Shaping a minibinder against DinB

The binder covers a mixed surface on damage-inducible protein DinB from Bacteroidota. The target's loops offer tryptophan, leucine and tyrosine side chains to pack against, while its helices present histidines, glutamines and positive charges.

The target sequence is: MKQYFLKLYQYNQWANKRVLSALTRQHVNDEKILGLLGHIVAAQFLWLHRIKGLPPAQVKLWGGEYTLEQLTTMAEEAGRLWLEFVESTDNFNRELTYTNYTGDPYINNVEMIMIHLVNHSSYHRAQIAMQLRQKGFEPINTDFITYDRVITGQWKE

The starting minibinder, 77 residues long, is: SLFSAEEIQEMVDFFVDVVKDVVDEKYGKGSPKAQLIVSLSKKILASGNKKFLSMALEGFSNDDFAEQVLEYHRKNN

Backbone model:
Amino acid sequence: MKQYFLKLYQYNQWANKRVLSALTRQHVNDEKILGLLGHIVAAQFLWLHRIKGLPPAQVKLWGGEYTLEQLTTMAEEAGRLWLEFVESTDNFNRELTYTNYTGDPYINNVEMIMIHLVNHSSYHRAQIAMQLRQKGFEPINTDFITYDRVITGQWKE
Amino acid sequence: SLFSAEEIQEMVDFFVDVVKDVVDEKYGKGSPKAQLIVSLSKKILASGNKKFLSMALEGFSNDDFAEQVLEYHRKNN
Repeated sequence: MKQYFLKLYQYNQWANKRVLSALTRQHVNDEKILGLLGHIVAAQFLWLHRIKGLPPAQVKLWGGEYTLEQLTTMAEEAGRLWLEFVESTDNFNRELTYTNYTGDPYINNVEMIMIHLVNHSSYHRAQIAMQLRQKGFEPINTDFITYDRVITGQWKE
Repeated sequence: SLFSAEEIQEMVDFFVDVVKDVVDEKYGKGSPKAQLIVSLSKKILASGNKKFLSMALEGFSNDDFAEQVLEYHRKNN
């Protein structure tokens, strides 16, 4: 189980770096595109803090108005912290009780939360790809199978 | 609550704008259906409906949110 989560979270880190590289190379400063990436990264901090029992992360899930430089720093930190958590965790099959933004209590298995977070990130990266295409920028590919082809040497960068 | 009422409203407004892009792509920009979904989304979220607010802030897919908005409207009208 740890090896599957290592691969998933290494993928998620790679995918966010690929988005950031494309945004940087093309000088993208679009508020909606940056806001979608801000949402991806904010969710990573908020779920990690919930799982670890840390104080709430000081990030907005939406409308954070982060610059591309801030998003780069945040994404690198979130990626590092998640991989560190996966490496240090021996039990993914435990229940987490938490309170959402509306004050409602929920119980979710940590394994399911971790799967959700990767899927959530991929969903919103697809929205970023759509926004890039619609606004005349070069599209991005952050498919998981593309990642696997890259790390096995079948595809370049 | 982790955020002030103003901060929550800012997050909601951004989320609805993302929903607008999704439904415009799916149903056509400015179509009656796209406009209806956006209008209903604003009204439901402004009413403080906990289910829909949780969906918006907890990262549910925007397509699922839009479908749930339409379903809610049918059941209550």

All structures and outcomes here come from computed predictions, with no affinity measured. Each round makes replacements in the best design so far, the incumbent.

Round 1 makes F3W, V18L and N62M. Binder loop residue F3 lies against target V59, K60 and Y101; V18, in helix 1, meets target L36 and W62; and N62, in helix 4, hydrogen-bonds to target Y123 and Q127. Once these replacements are made, the binder is predicted to grip far more tightly, and it becomes the incumbent. W3 adds a hydrogen bond to target Y101, L18 reaches target K32, and M62 trades the Q127 hydrogen bond for packing against target W62 and Q127. Fuller nonpolar packing may explain the gain, but no single replacement can be credited.

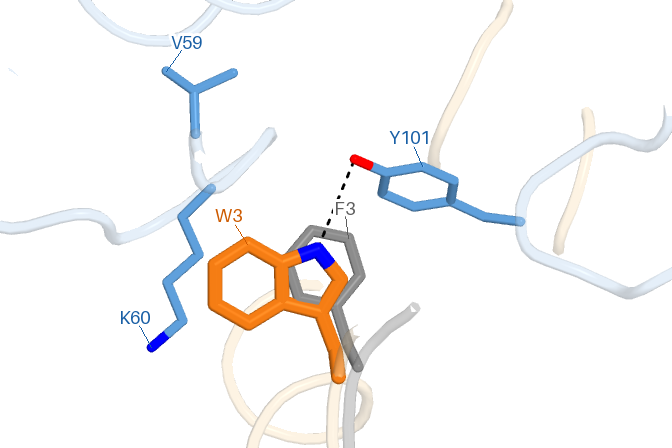
F3W beside target V59, K60 and Y101, with the old side chain gray, the new one orange and target residues blue. Throughout, dashed lines are the polar contacts of just the one model drawn; the text counts only contacts that most of the models share.

Round 2 tries M11Y in helix 1, where methionine rests on target K60 and W62. In the prediction, this seems to hurt binding badly, and it is dropped. No reliable pose emerges; perhaps a rigid ring cannot fit where a flexible chain does.

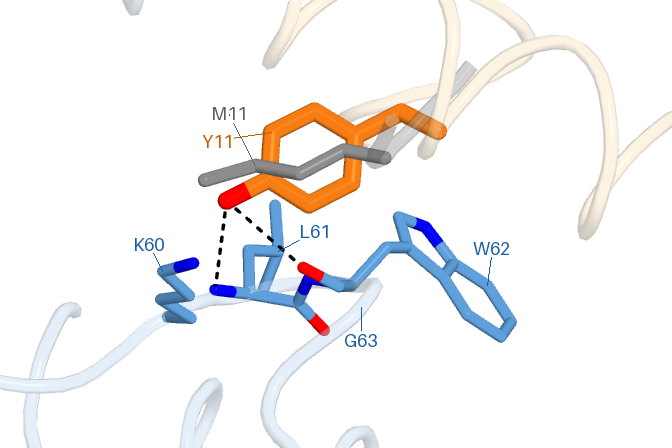
M11Y beside target K60, L61, W62 and G63.

Round 3 makes F60M in a binder loop that touches target H116, N119, H120, Y123 and H124. Following this replacement, the binder is expected to bind more tightly, so M60 stays. Methionine retains only target N119, H120 and Y123. A pliable chain may suit this fairly polar patch better than a ring, despite touching less of it.

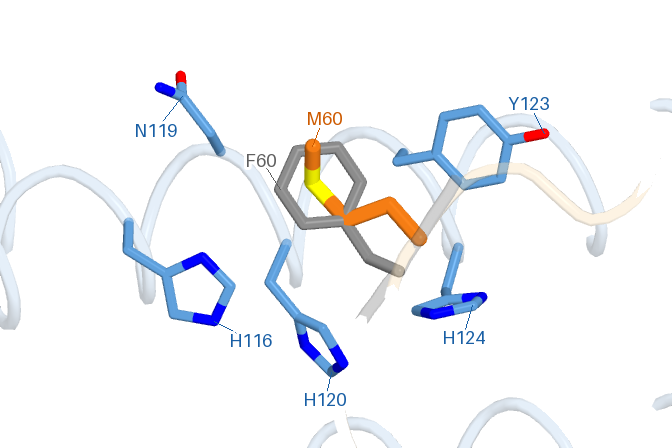
F60M beside target H116, N119, H120, Y123 and H124.

Round 4 tries S54D in helix 3, where serine grazes target N100. When it is introduced, predicted binding holds steady, and the incumbent stands. Aspartate hydrogen-bonds to N100, but the bond may only repay the cost of shedding water.

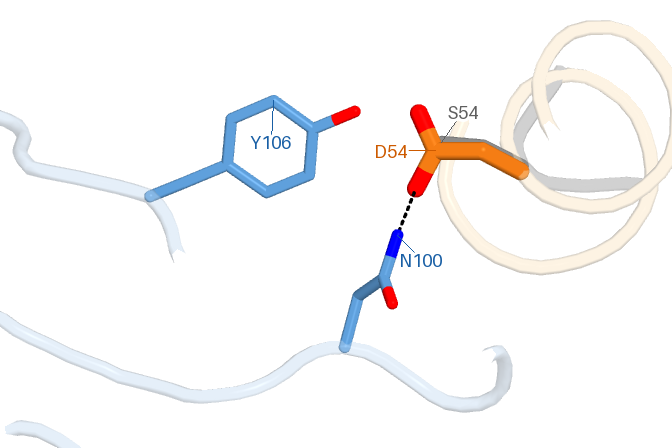
S54D beside target N100 and Y106.

Round 5 combines W3I, E25Q and L57K. Binder W3 now nestles against target L46, L61 and Y101 and hydrogen-bonds to the V59 backbone. E25, in helix 1, brushes target Q134, and L57, in helix 3, meets target L61. The modelled grip is far looser than the incumbent's, and the variant is discarded without a dependable pose. Losing the indole or putting charge beside a leucine could be responsible.

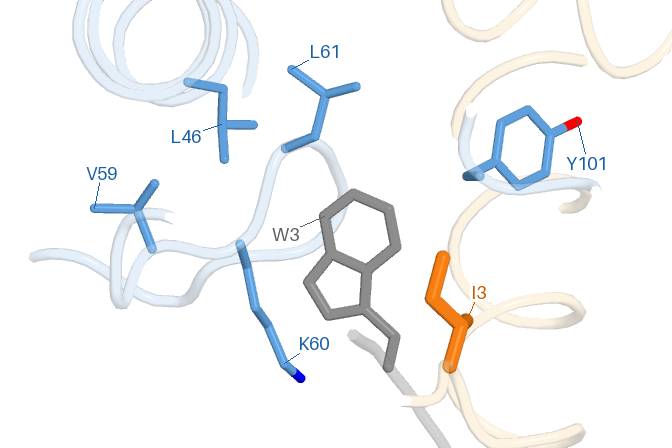
W3I beside target L46, V59, K60, L61 and Y101.

Round 6 tries D21Q in helix 1, where aspartate forms a salt bridge with target K32 and a hydrogen bond with target Q131. This seems to hurt predicted binding severely, so D21 remains. The variant cannot be placed with confidence. Glutamine can hydrogen-bond but is longer and neutral, suggesting that the short, charged side chain matters.

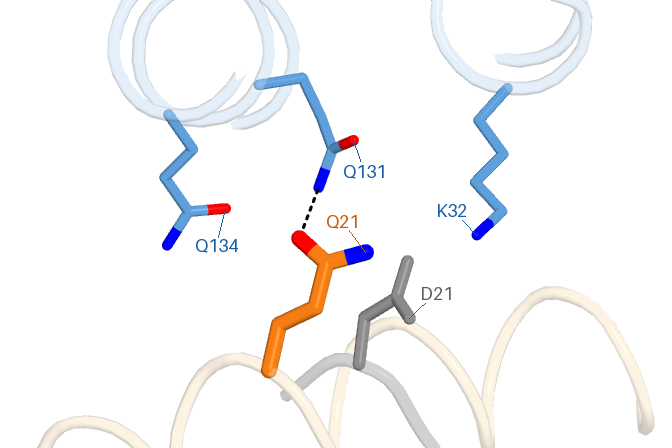
D21Q beside target K32, Q131 and Q134.

Round 7 makes L57F, replacing a leucine that leans on target L61. The binder is then expected to bind about as tightly as the incumbent, which stays. The ring also reaches target W62 and Y101, yet this broader contact brings no clear benefit.

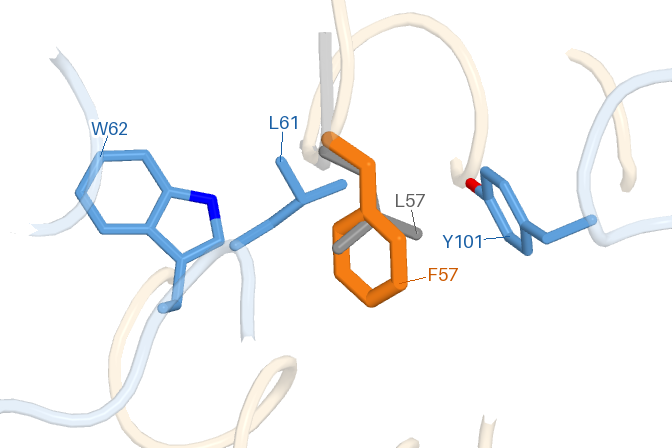
L57F beside target L61, W62 and Y101.

Round 8 tries Y72F in helix 4, where tyrosine has no lasting contact with the target. Computed binding holds steady, and the replacement is not kept. Phenylalanine also stays off the interface, which probably makes the hydroxyl irrelevant to binding.

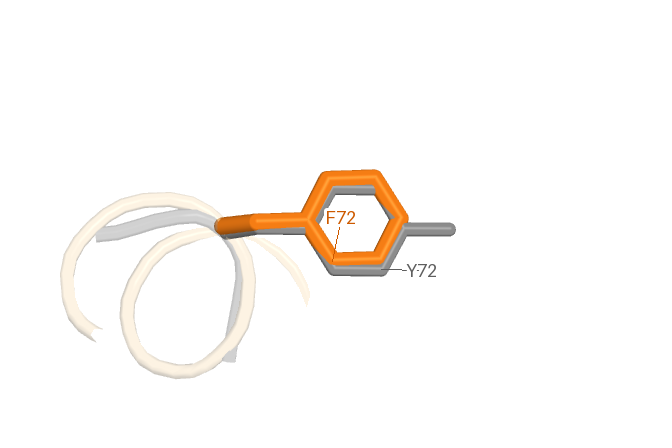
Y72F, with no target residue near enough to draw.

Round 9 combines E25H, A56Y and E58Y. Binder E25 skims target Q134. In helix 3, the A56 backbone hydrogen-bonds to target W62, while E58 pairs with target R50 and lies against Y101. Once these are replaced, the predicted grip is far looser, and the incumbent stands. With no trustworthy pose, the lost salt bridge and crowding by the new rings are only plausible causes.

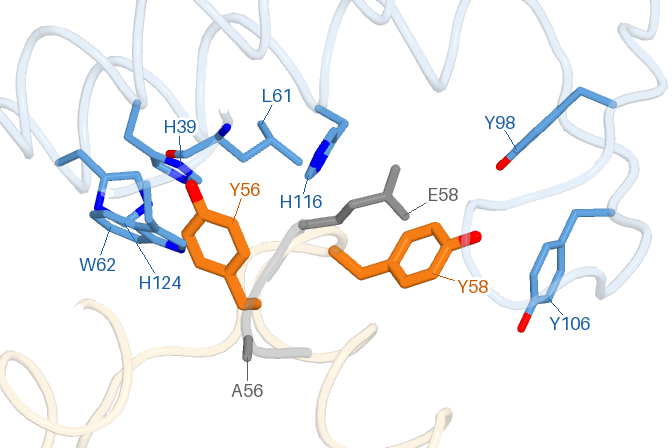
E58Y and A56Y, laid onto the earlier design's pose, near target residues including H39, L61, W62 and Y106.

Round 10 makes E25L, M60F, M62I and N77Q. Binder E25 brushes target Q134, M60 sits on target N119, H120 and Y123, and M62 meets target W62 and Y123; terminal N77 has no regular partner. The set seems very harmful to modelled binding and is dropped. F60 makes no persistent contact, and I62 keeps a backbone hydrogen bond to target Y123 but loses W62. L25 stays marginal and Q77 free, so lost packing at binder positions 60 and 62 is the likelier cause.

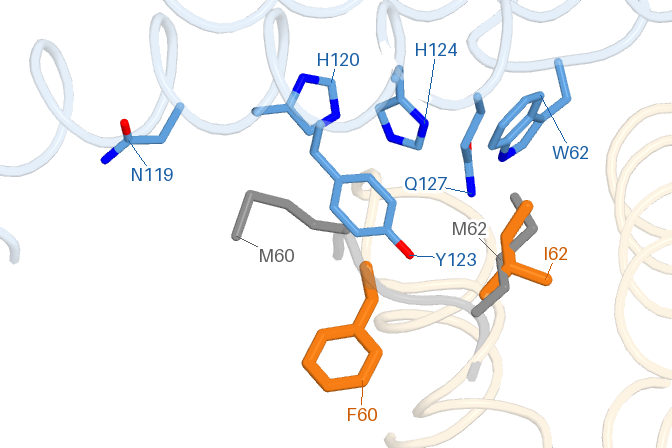
M62I and M60F beside target W62, N119, H120, Y123, H124 and Q127.

Round 11 combines W3S, M11E, E58D and S61F. Binder W3 touches target L46, V59, L61 and Y101; M11, target K60, L61 and W62; E58, target R50 and Y101; and loop residue S61, target Y123. Following these replacements, the binder is predicted to bind far less tightly, and none is kept. Its pose is uncertain. Removing a large ring and charging a nonpolar contact could both be costly.

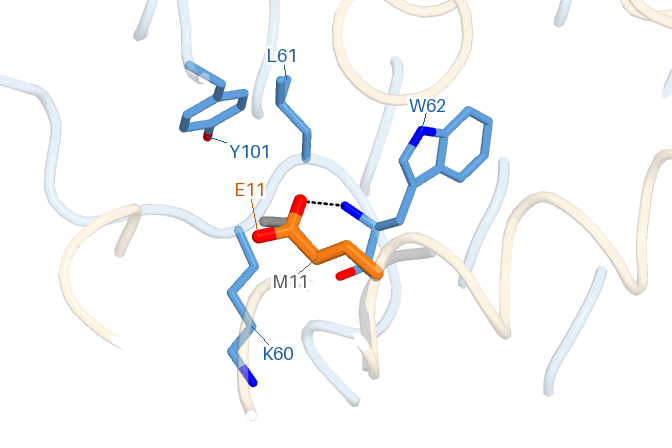
M11E beside target K60, L61, W62 and Y101.

Round 12 pairs S54D with W3F, M60F and M62N, which restore starting residues. Binder S54 grazes target N100, while W3, M60 and M62 occupy the patches around target Y101, H120 and W62, respectively. When the set is introduced, predicted binding declines sharply, and the incumbent stays. F3 lacks the bond to target V59, F60 shifts to target H116 and H120, and N62 leaves target W62. Hydrogen bonds from D54 to target N100 and N62 to target Q127 apparently cannot compensate.

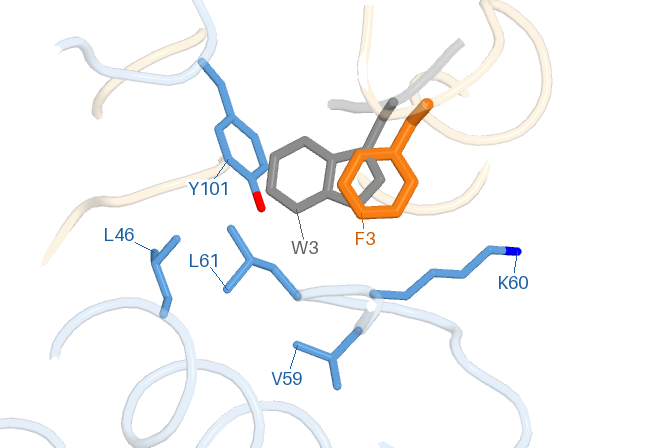
W3F beside target L46, V59, K60, L61 and Y101.

Round 13 makes E25Q, I44L, S54D and L57F. Binder E25 and S54 lightly touch target Q134 and N100, respectively, L57 meets target L61, and I44, in helix 2, is off the interface. With these replacements, the binder is expected to grip more tightly and becomes the incumbent. D54 hydrogen-bonds to target N100, and F57 spans target L61, W62 and Y101, as when each was neutral alone. Q25 remains peripheral and L44 has no steady partner, so the contacts do not explain the gain.

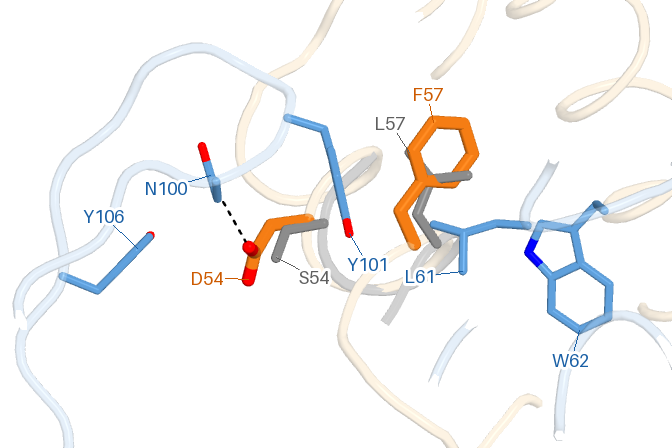
L57F and S54D beside target L61, W62, N100, Y101 and Y106.

Round 14 combines L2A, E10Q and F57Y. Binder loop residue L2 rests on target P56, E10 in helix 1 forms a salt bridge with target K60, and F57 covers target L61, W62 and Y101. Together they seem to damage computed binding greatly and are dropped. No convincing pose results; lost packing, a neutralized charge or a buried hydroxyl might each contribute.

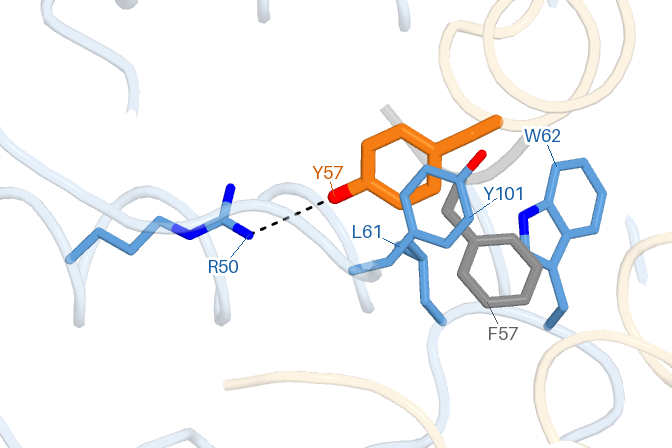
F57Y beside target R50, L61, W62 and Y101.

Round 15 makes D21L, L53M, A56K and M60I. Binder D21 engages target K32 and Q131, L53 in helix 3 touches target T102, A56 bonds through its backbone to target W62, and M60 covers the target's H120 patch. The variant is predicted to bind far less tightly and is discarded. It has no reliable pose. Losing D21 may be enough, given round 6, though the other replacements could add harm.

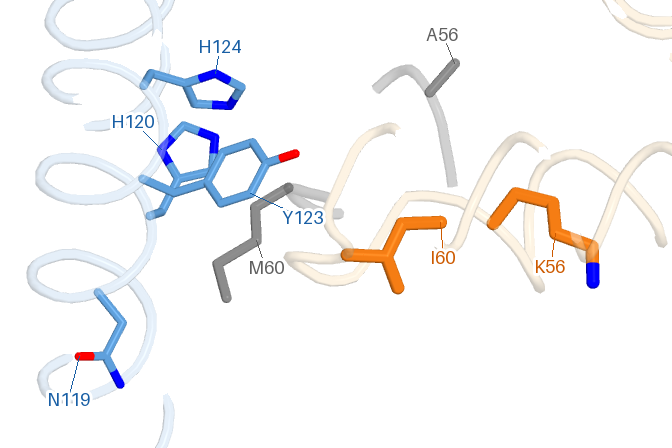
M60I and A56K, laid onto the earlier design's pose, beside target N119, H120, Y123 and H124.

Round 16 tries W3I alone, removing the tryptophan that touches target L46, L61 and Y101 and bonds to the V59 backbone. When it is introduced, modelled binding declines, so W3 stays. Isoleucine retains only target Y101, suggesting that the indole's breadth and hydrogen-bond donor are useful. The milder loss than in round 5 hints that L57K also did harm there, though it is never tested alone.

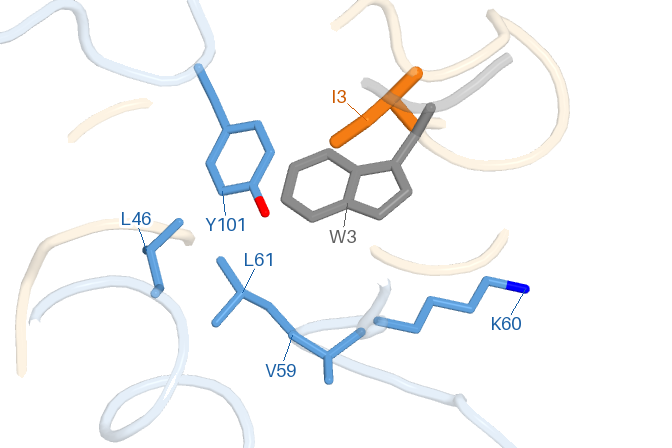
W3I beside target L46, V59, K60, L61 and Y101.

Round 17 combines E10Q, M11W, G59T and M60L. Binder E10 pairs with target K60, M11 lies on target K60, L61 and W62, loop residue G59 skims target H120, and M60 meets target N119, H120 and Y123. Once these are replaced, the expected grip is far looser, and the incumbent stands. The pose is unresolved. A ring at position 11 echoes round 2, but the causes cannot be separated.

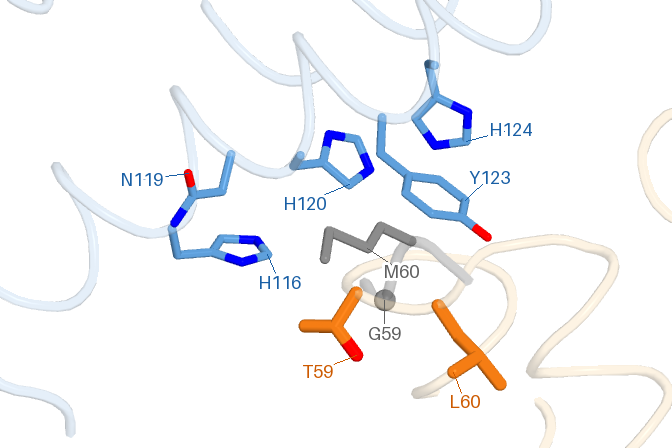
M60L and G59T beside target H116, N119, H120, Y123 and H124.

The best design overall comes from round 13 and is predicted to bind far better than the start, with a confidently modelled interface. It carries F3W, V18L, E25Q, I44L, S54D, L57F, F60M and N62M.

Its sequence is: SLWSAEEIQEMVDFFVDLVKDVVDQKYGKGSPKAQLIVSLSKKLLASGNKKFLDMAFEGMSMDDFAEQVLEYHRKNN

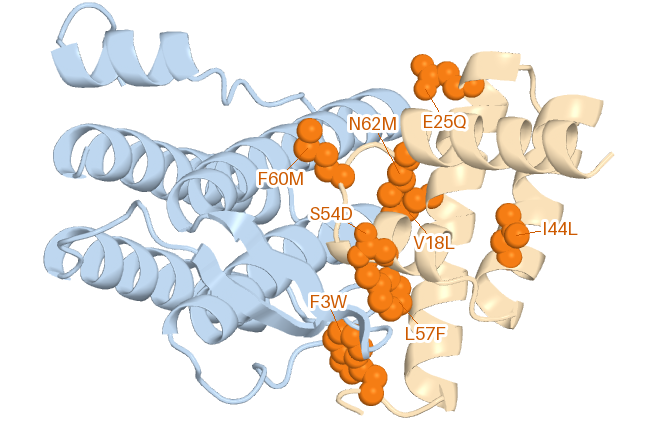
The whole final complex, with the target pale blue, the binder pale orange and side chains that differ from the start as orange spheres.

The predictions favor a binder that surrounds target W62 with nonpolar side chains, here M11, F14, F15, L18, F57 and M62, although leucine does about as well at 57. They prefer tryptophan at binder position 3, against target L46, L61 and Y101, and methionine over phenylalanine at 60, against target H120 and Y123. Around this core, acidic binder residues meet the target's positive charges: D17 and D21 with K32, E10 with K60, and E58 with R50. Of these, only D21 is tested alone.

The predictions argue most directly against neutralizing binder D21, placing tyrosine at 11 or shrinking W3. Bulk at 56 and polar groups at 57 also look risky, though that evidence comes only from combined replacements.